A binder for this site on Alba, an archaeal DNA/RNA-binding protein, faces two kinds of chemistry side by side: a helical surface that mixes nonpolar and polar side chains, and loops rich in positively charged lysine. The binder here is a nanobody, numbered sequentially along its chain. None of the designs has been made or assayed, so all structures and binding effects are predictions.

Target sequence: MTKETTENKTSKKSKTNENTIYVGNKPSMSYVLAVVTQFQSTGSDEVVIKARGRSISRAVDTAEIVRNRFIKDAEIKDIKIGTESITNEEGRSSNVSSIEIYLLIKKKSK

Starting binder: EVQLLESGGGEVQPGGSLRLSCAASGFTDDNYFESWYRQAPGKQREWVSTILSSGRTLYAESVKGRFTISRDNAKNTLYLQMSSLRAEDTAVYYCAKELDDVYGTSESEWDQIYWGQGTLVTVKP

The predicted pose of the binder on its target:
Amino acid sequence: MTKETTENKTSKKSKTNENTIYVGNKPSMSYVLAVVTQFQSTGSDEVVIKARGRSISRAVDTAEIVRNRFIKDAEIKDIKIGTESITNEEGRSSNVSSIEIYLLIKKKSK
Amino acid sequence: EVQLLESGGGEVQPGGSLRLSCAASGFTDDNYFESWYRQAPGKQREWVSTILSSGRTLYAESVKGRFTISRDNAKNTLYLQMSSLRAEDTAVYYCAKELDDVYGTSESEWDQIYWGQGTLVTVKP
């Protein structure tokens, strides 16, 4: 059994980085749907899309699909790139590129 | 254990209609994205339509106005009503279900899409 049972944070509303979507290996539309839902459900005007390595292209696709097709009021506020160190299952470390894309919905008064 | 079972595929002439069904069982009483995807021979699987837990429906541009997604909560069944079918719609159609919460990590076991086994739709040239 590889499942760890010590998770105290089964409540999804109390997780870290509530407005952050981490892009992995799912189809881009999975992450687009998550971003759309995050804007609708939390009332937040900002969502952060994060990815590493090969997922960076998918993160950019996600941001662009959201603002061009689903939430046309969304704007890219900021993009940060960097390097992260990751450790594989064998204990070896490697450096990978990372991206954070800040999407902002411009608030309309009333 | 969770299961998704598609049905309703078949052969149809251009301009025809089909209704796909996806029966779900074993899922928790949580909020899910429920989607249809399709895969034509030699192509990548592509998104077709989603119904959000709120009931809002979303469509790929290529199917807007021709396809309608819906859900019968009493039967735990997702539907795709397809009309004005074209040769380009020929594909294996998959239903997919995933929790609508993807926060936290990109690789955790709770970050999973459940797929059905697919149903073939063939639109004859």

Each variant is built on the template, the best design so far, and compared with it.

The first variant changes glutamate 98 to phenylalanine and valine 102 to methionine in CDR3. Glu98 forms a salt bridge with target Lys26 and a hydrogen bond to Ser30, while Val102 grazes target Ile21 and Lys26. The edits are predicted to render the binder far less sticky. No reliable pose emerges; the lost charge pair is a plausible cause, though neither edit is isolated.

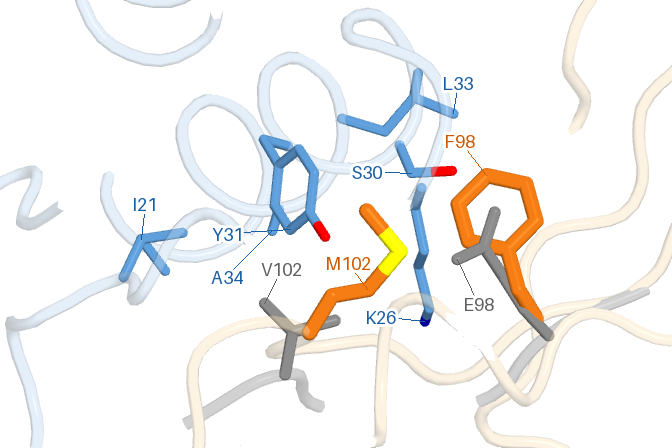
Glutamate 98 to phenylalanine and valine 102 to methionine, overlaid on the template pose near target Ile21, Lys26 and Ser30, with old side chains gray, new ones orange and target residues blue. The close-ups each come from a single predicted structure, whose polar contacts are dashed; a bond that most other predictions lack is treated as absent in the text.

The next edit is threonine 50 to valine, at a CDR2 position resting against target Leu33. The modelled association deteriorates sharply. The binder has no dependable placement, and since valine nearly matches threonine in shape, the hydroxyl probably matters.

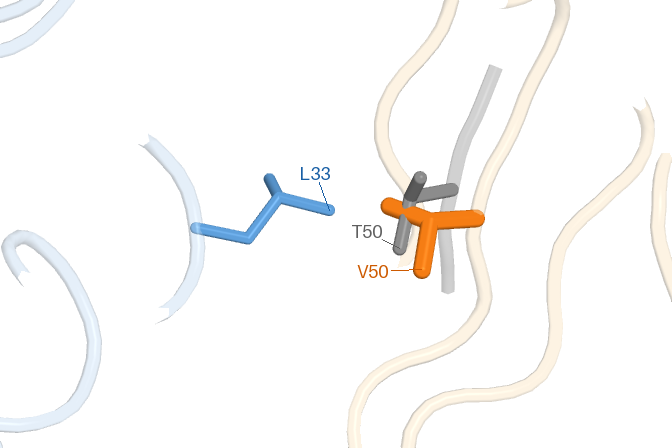
Threonine 50 to valine, beside target Leu33.

Serine 35 to glycine in CDR1 accompanies aspartate 101 to histidine in CDR3. The old residues only brush target Leu33 and Lys15, respectively. For predicted binding the pair is beneficial, and it enters the template. The pose shifts, and while Gly35 makes no stable contact, His101 lies against target Ile21, Ala34 and Thr37 and hydrogen-bonds to Gln38. Binder Trp110 and Asp111 also gain contacts. The histidine ring appears to suit this partly polar patch, although glycine may contribute.

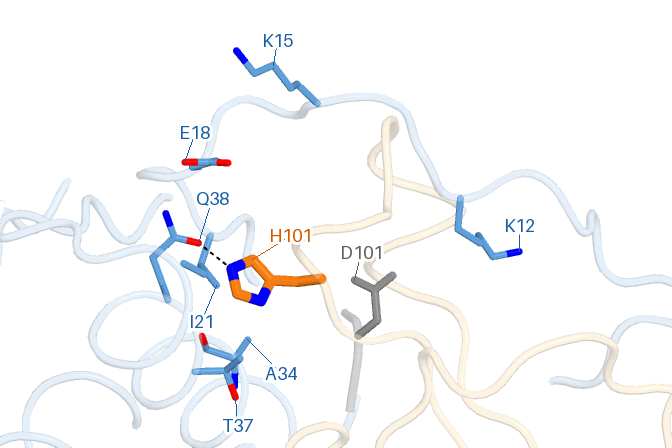
Aspartate 101 to histidine, with target Ile21, Ala34, Thr37 and Gln38.

Isoleucine 113 to lysine replaces a CDR3 residue lying against target Lys26. The edit leaves a much weaker predicted binder. No clear pose results, perhaps because the two lysines repel and nonpolar packing is lost.

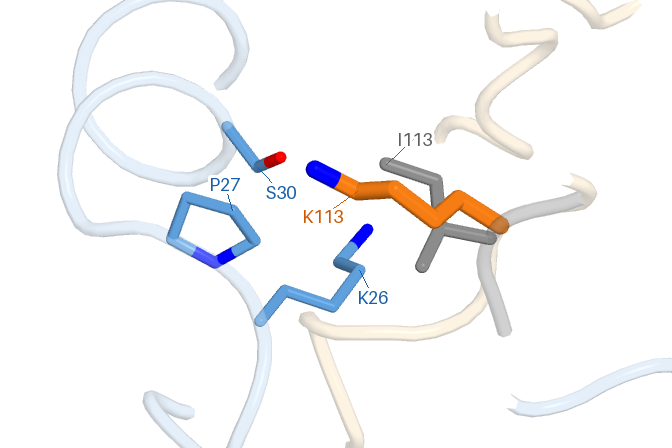
Isoleucine 113 to lysine, overlaid on the template pose near target Lys26, Pro27 and Ser30.

Aspartate 29 to valine alters a CDR1 position with no stable target contact. In the model it renders the binder far less sticky. Valine makes no lasting contact either, but the pose shifts: Glu107 loses its salt bridge to target Arg52, and Asp111 its contacts with target Gly24 and Asn25. The effect seems indirect, possibly through loop shape.

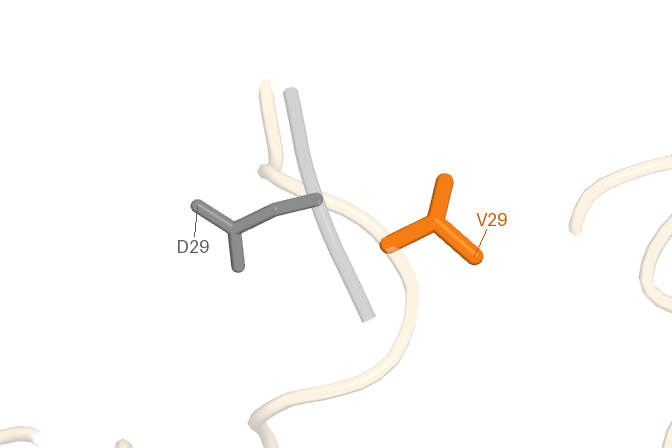
Aspartate 29 to valine, with the template overlaid on the variant's pose and no target residue close enough to draw.

At the same noncontacting position, another variant changes aspartate 29 to serine. The predicted association seems to hold, and the template is unchanged. Serine also stays clear of the target, suggesting that this position needs polarity or an unbranched start to the side chain more than charge.

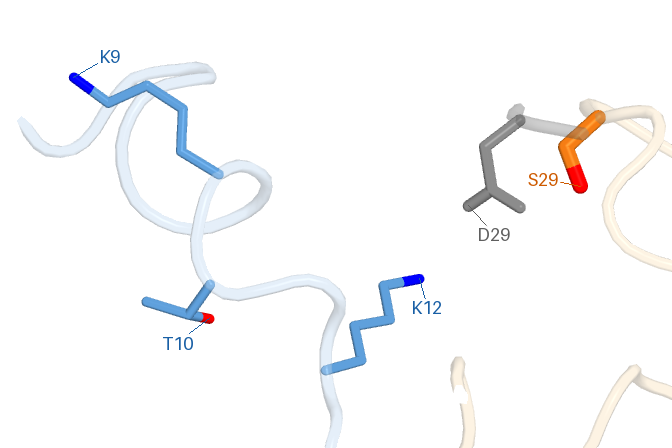
Aspartate 29 to serine, with target Lys9, Thr10 and Lys12.

Tyrosine 32 to phenylalanine in CDR1 comes with leucine 99 to aspartate in CDR3; neither old residue steadily touches the target. For computed binding the pair is highly detrimental. The pose becomes uncertain, which the contacts do not explain.

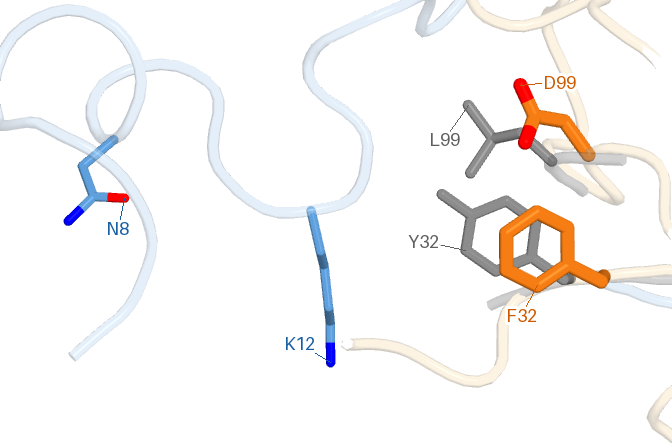
Tyrosine 32 to phenylalanine and leucine 99 to aspartate, with target Asn8 and Lys12.

Valine 102 to leucine lengthens a CDR3 side chain that skims target Ser14, Thr16 and Gln38. The edit leaves a stronger predicted binder, which becomes the template. Leu102 settles against target Thr37, and its extra reach apparently outweighs the loss of the salt bridge from Glu107 to target Arg52.

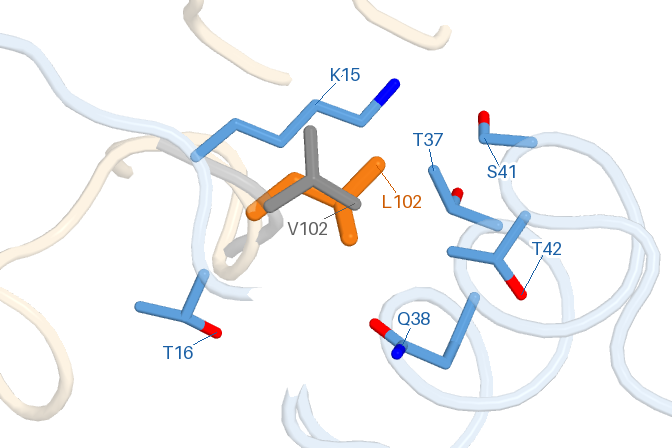
Valine 102 to leucine, with target Lys15, Thr16, Thr37 and Gln38.

Leucine 58 to isoleucine in CDR2 is paired with tyrosine 103 to lysine in CDR3. Leu58 lightly touches target Leu33 and Phe70, and Tyr103 grazes target Lys13. The edits are expected to make the binder much less sticky. In a shifted pose, Ile58 keeps the same light contacts and Lys103 has no steady partner. A positive charge may be unwelcome beside the target's lysine-rich loop, though isoleucine could also matter.

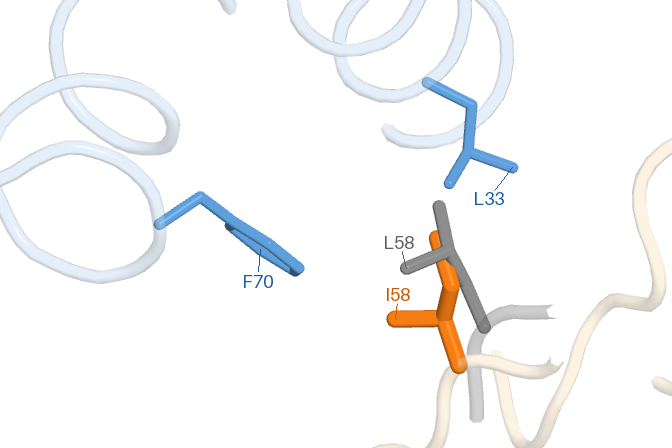
Leucine 58 to isoleucine, with target Leu33 and Phe70.

Glutamate 98 to isoleucine and aspartate 111 to lysine replace two CDR3 acids. Glu98 engages target Lys26 and Ser30, while Asp111 rests on target Gly24 and hydrogen-bonds to Tyr31 and the Asn25 backbone. The modelled association deteriorates greatly. No trustworthy pose remains, plausibly because polar contacts are removed and positive charge is added near target Lys26.

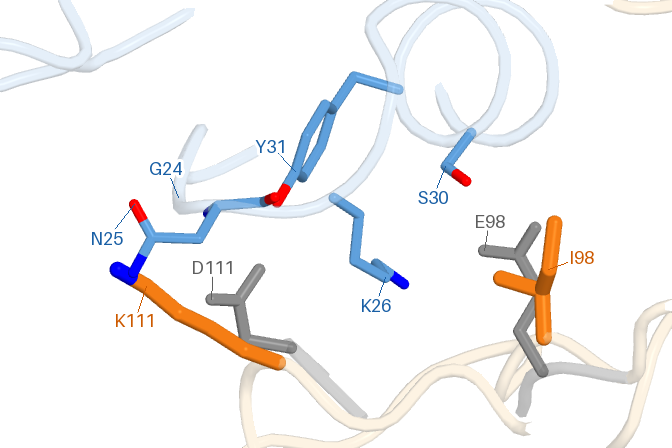
Glutamate 98 to isoleucine and aspartate 111 to lysine, overlaid on the template pose near target Asn25, Lys26, Ser30 and Tyr31.

Also in CDR3, leucine 99 to glutamine joins glutamine 112 to aspartate. Leu99 has no stable contact, and Gln112 brushes target Lys26. For predicted binding the combination is strongly detrimental. The pose is unresolved and the contacts offer no explanation, although both variants with a polar residue at 99 fare badly, hinting that leucine supports the loop.

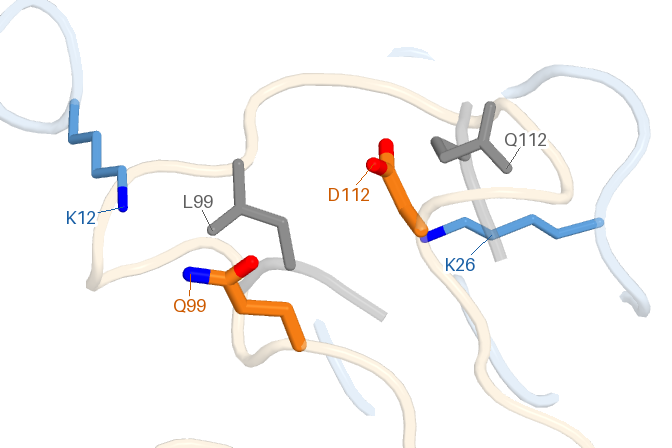
Leucine 99 to glutamine and glutamine 112 to aspartate, with target Lys12 and Lys26.

Threonine 57 to isoleucine in CDR2 accompanies glycine 104 to valine in CDR3. Thr57 has no steady partner, and Gly104 skims target Ser14 and Thr16. The edits leave a stronger binder in the model, and both enter the template. Ile57 stays off the target and Val104 only grazes its Thr16. However, Leu99 now meets target Lys13, and His101 gains packing against target Thr37 and a hydrogen bond to the Ala34 backbone. Replacing glycine may stiffen CDR3, but the two edits cannot be separated.

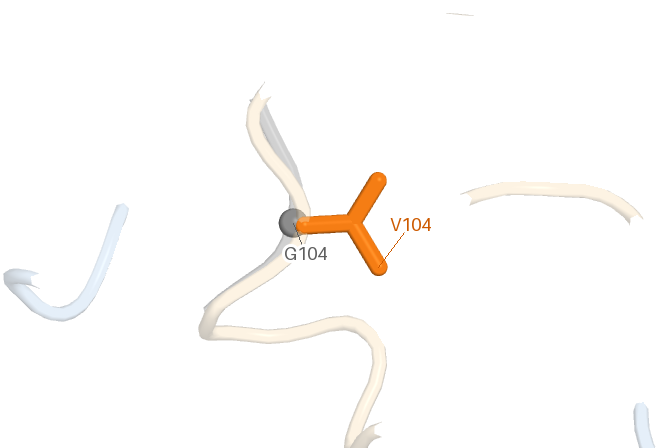
Glycine 104 to valine, with no target residue close enough to draw.

Serine 53 to alanine, at a noncontacting CDR2 position, comes with glutamate 98 to aspartate, which shortens the partner of target Lys26 and Ser30. The pair is predicted to render the binder less sticky. Asp98 keeps the salt bridge and hydrogen bond, but the pose shifts, and Leu99 and Leu102 lose contacts with target Lys13, Lys15 and Thr16. The shorter acid may reach its partners at the expense of the neighboring loop.

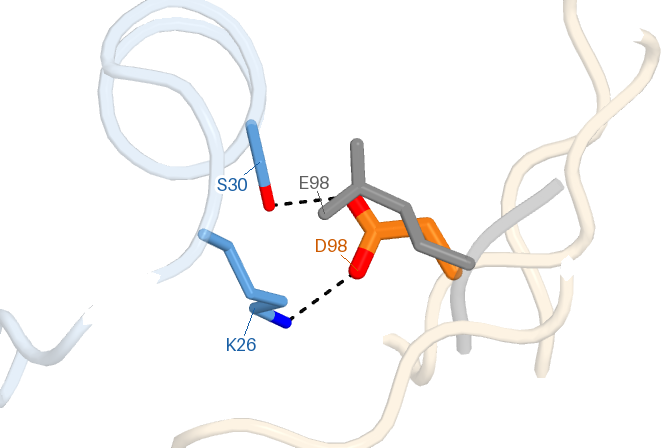
Glutamate 98 to aspartate, with target Lys26 and Ser30.

Glutamate 98 to aspartate recurs with leucine 52 to lysine, which replaces a CDR2 residue lying on target Leu33. The computed association deteriorates sharply. Asp98 again keeps its partners while other CDR3 contacts lapse, and Lys52 trades its packing for hydrogen bonds to target Thr37 and Gln40. The steeper decline suggests that these bonds poorly replace nonpolar cover over target Leu33.

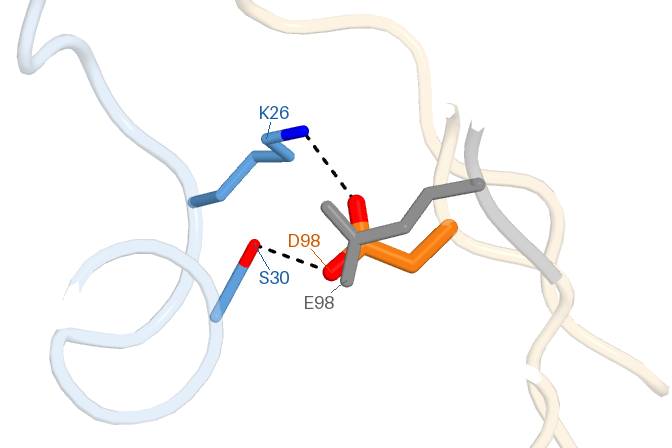
Glutamate 98 to aspartate in this variant, beside target Lys26 and Ser30.

Phenylalanine 33 to alanine in CDR1 is combined with isoleucine 113 to alanine in CDR3. Phe33 covers target Leu33 and Thr37, and Ile113 lies against target Lys26 and Pro27. For predicted binding the edits are severely detrimental. Ala33 makes no stable contact and Ala113 only brushes target Lys26, so methyl groups are probably too small at one or both sites.

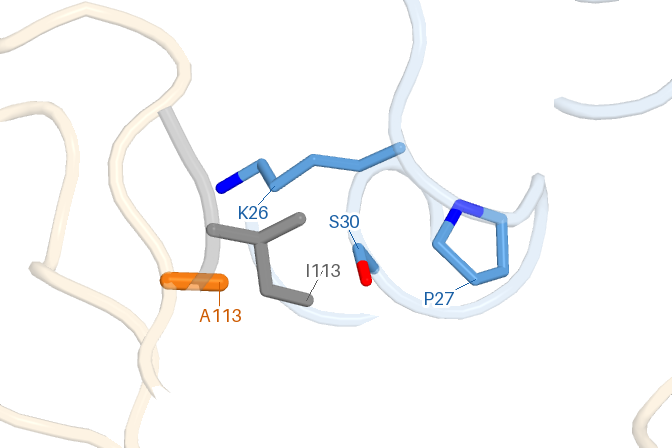
Isoleucine 113 to alanine, with target Lys26, Pro27 and Ser30.

Glutamate 98 to arginine and isoleucine 113 to tyrosine change two CDR3 residues that both contact target Lys26. They leave a far weaker predicted binder. No definite pose is found; arginine probably repels the lysine, and tyrosine may crowd it.

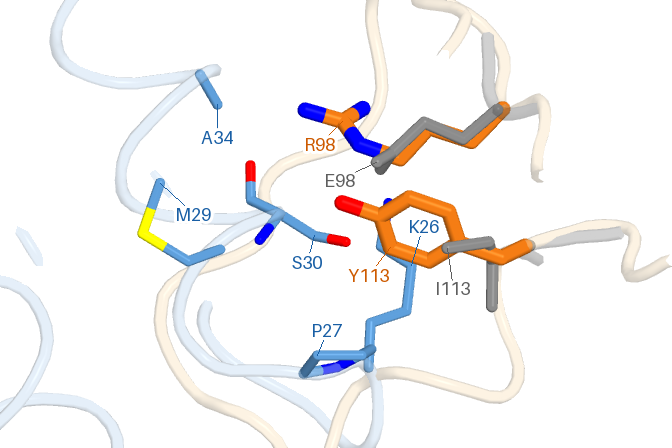
Glutamate 98 to arginine and isoleucine 113 to tyrosine, overlaid on the template pose near target Lys26, Pro27 and Ser30.

Tyrosine 103 to isoleucine is paired with glutamate 107 to serine, both in CDR3. In this template Tyr103 lies along target Lys13, Ser14 and Lys15, while Glu107 has no steady partner. The edits render the modelled binder less sticky. Neither new residue holds the target, the pose shifts, and Glu109 loses a salt bridge to target Lys13, among other lost contacts. A flat ring may suit this loop better than a branched side chain.

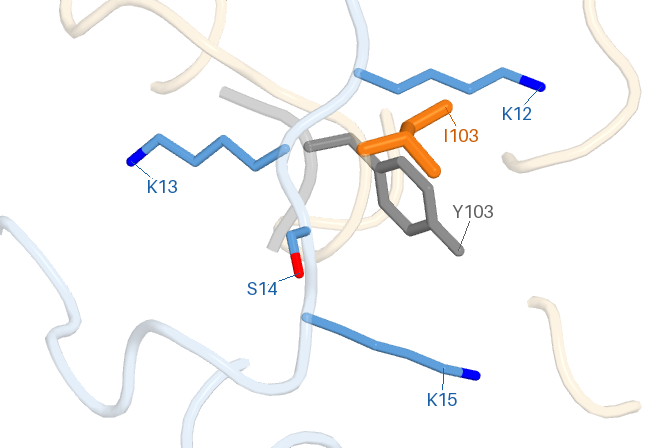
Tyrosine 103 to isoleucine, with target Lys12, Lys13, Ser14 and Lys15.

The best design carries serine 35 to glycine, threonine 57 to isoleucine, aspartate 101 to histidine, valine 102 to leucine and glycine 104 to valine. It is predicted to bind far better than the start, with a confidently modelled interface.

Final binder: EVQLLESGGGEVQPGGSLRLSCAASGFTDDNYFEGWYRQAPGKQREWVSTILSSGRILYAESVKGRFTISRDNAKNTLYLQMSSLRAEDTAVYYCAKELDHLYVTSESEWDQIYWGQGTLVTVKP

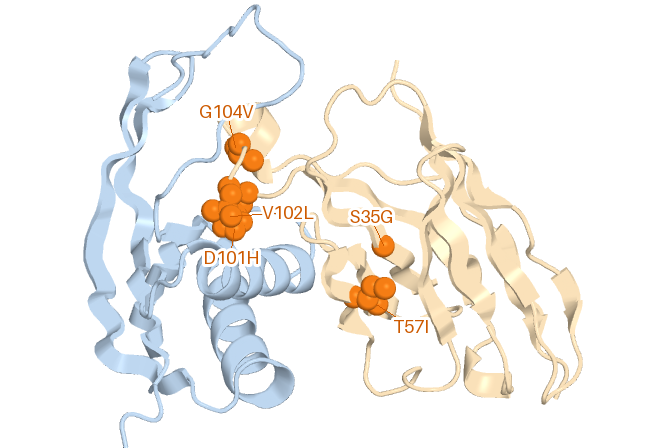
The final complex, with the target pale blue, the binder pale orange and side chains that differ from the start as orange spheres.

The predictions favor a binder that meets target Lys26 with both an acid and nonpolar packing, from Glu98 and Ile113, while Trp110 and Asp111 hydrogen-bond to the nearby target backbone. On the target's helix, they favor Phe33, Thr50 and Leu52 around Leu33, and His101 beside Ala34, Thr37 and Gln38. Framework Tyr37 and Trp47 cover target Pro27, Met29 and Phe70. Along the target's lysine-rich loop, the preferred binder residues are leucines at 99 and 102, tyrosine at 103 and an acid at 109, with valine at 104 alongside. Several of these preferences rest on paired edits or on contacts alone.

The predictions disfavor positive charge near the target's lysines, a shortened or missing acid at 98, and trimmed or charged replacements for nonpolar contacts. They also disfavor polar residues at 99 and valine at 50 or 29, even though position 29 makes no steady contact with the target.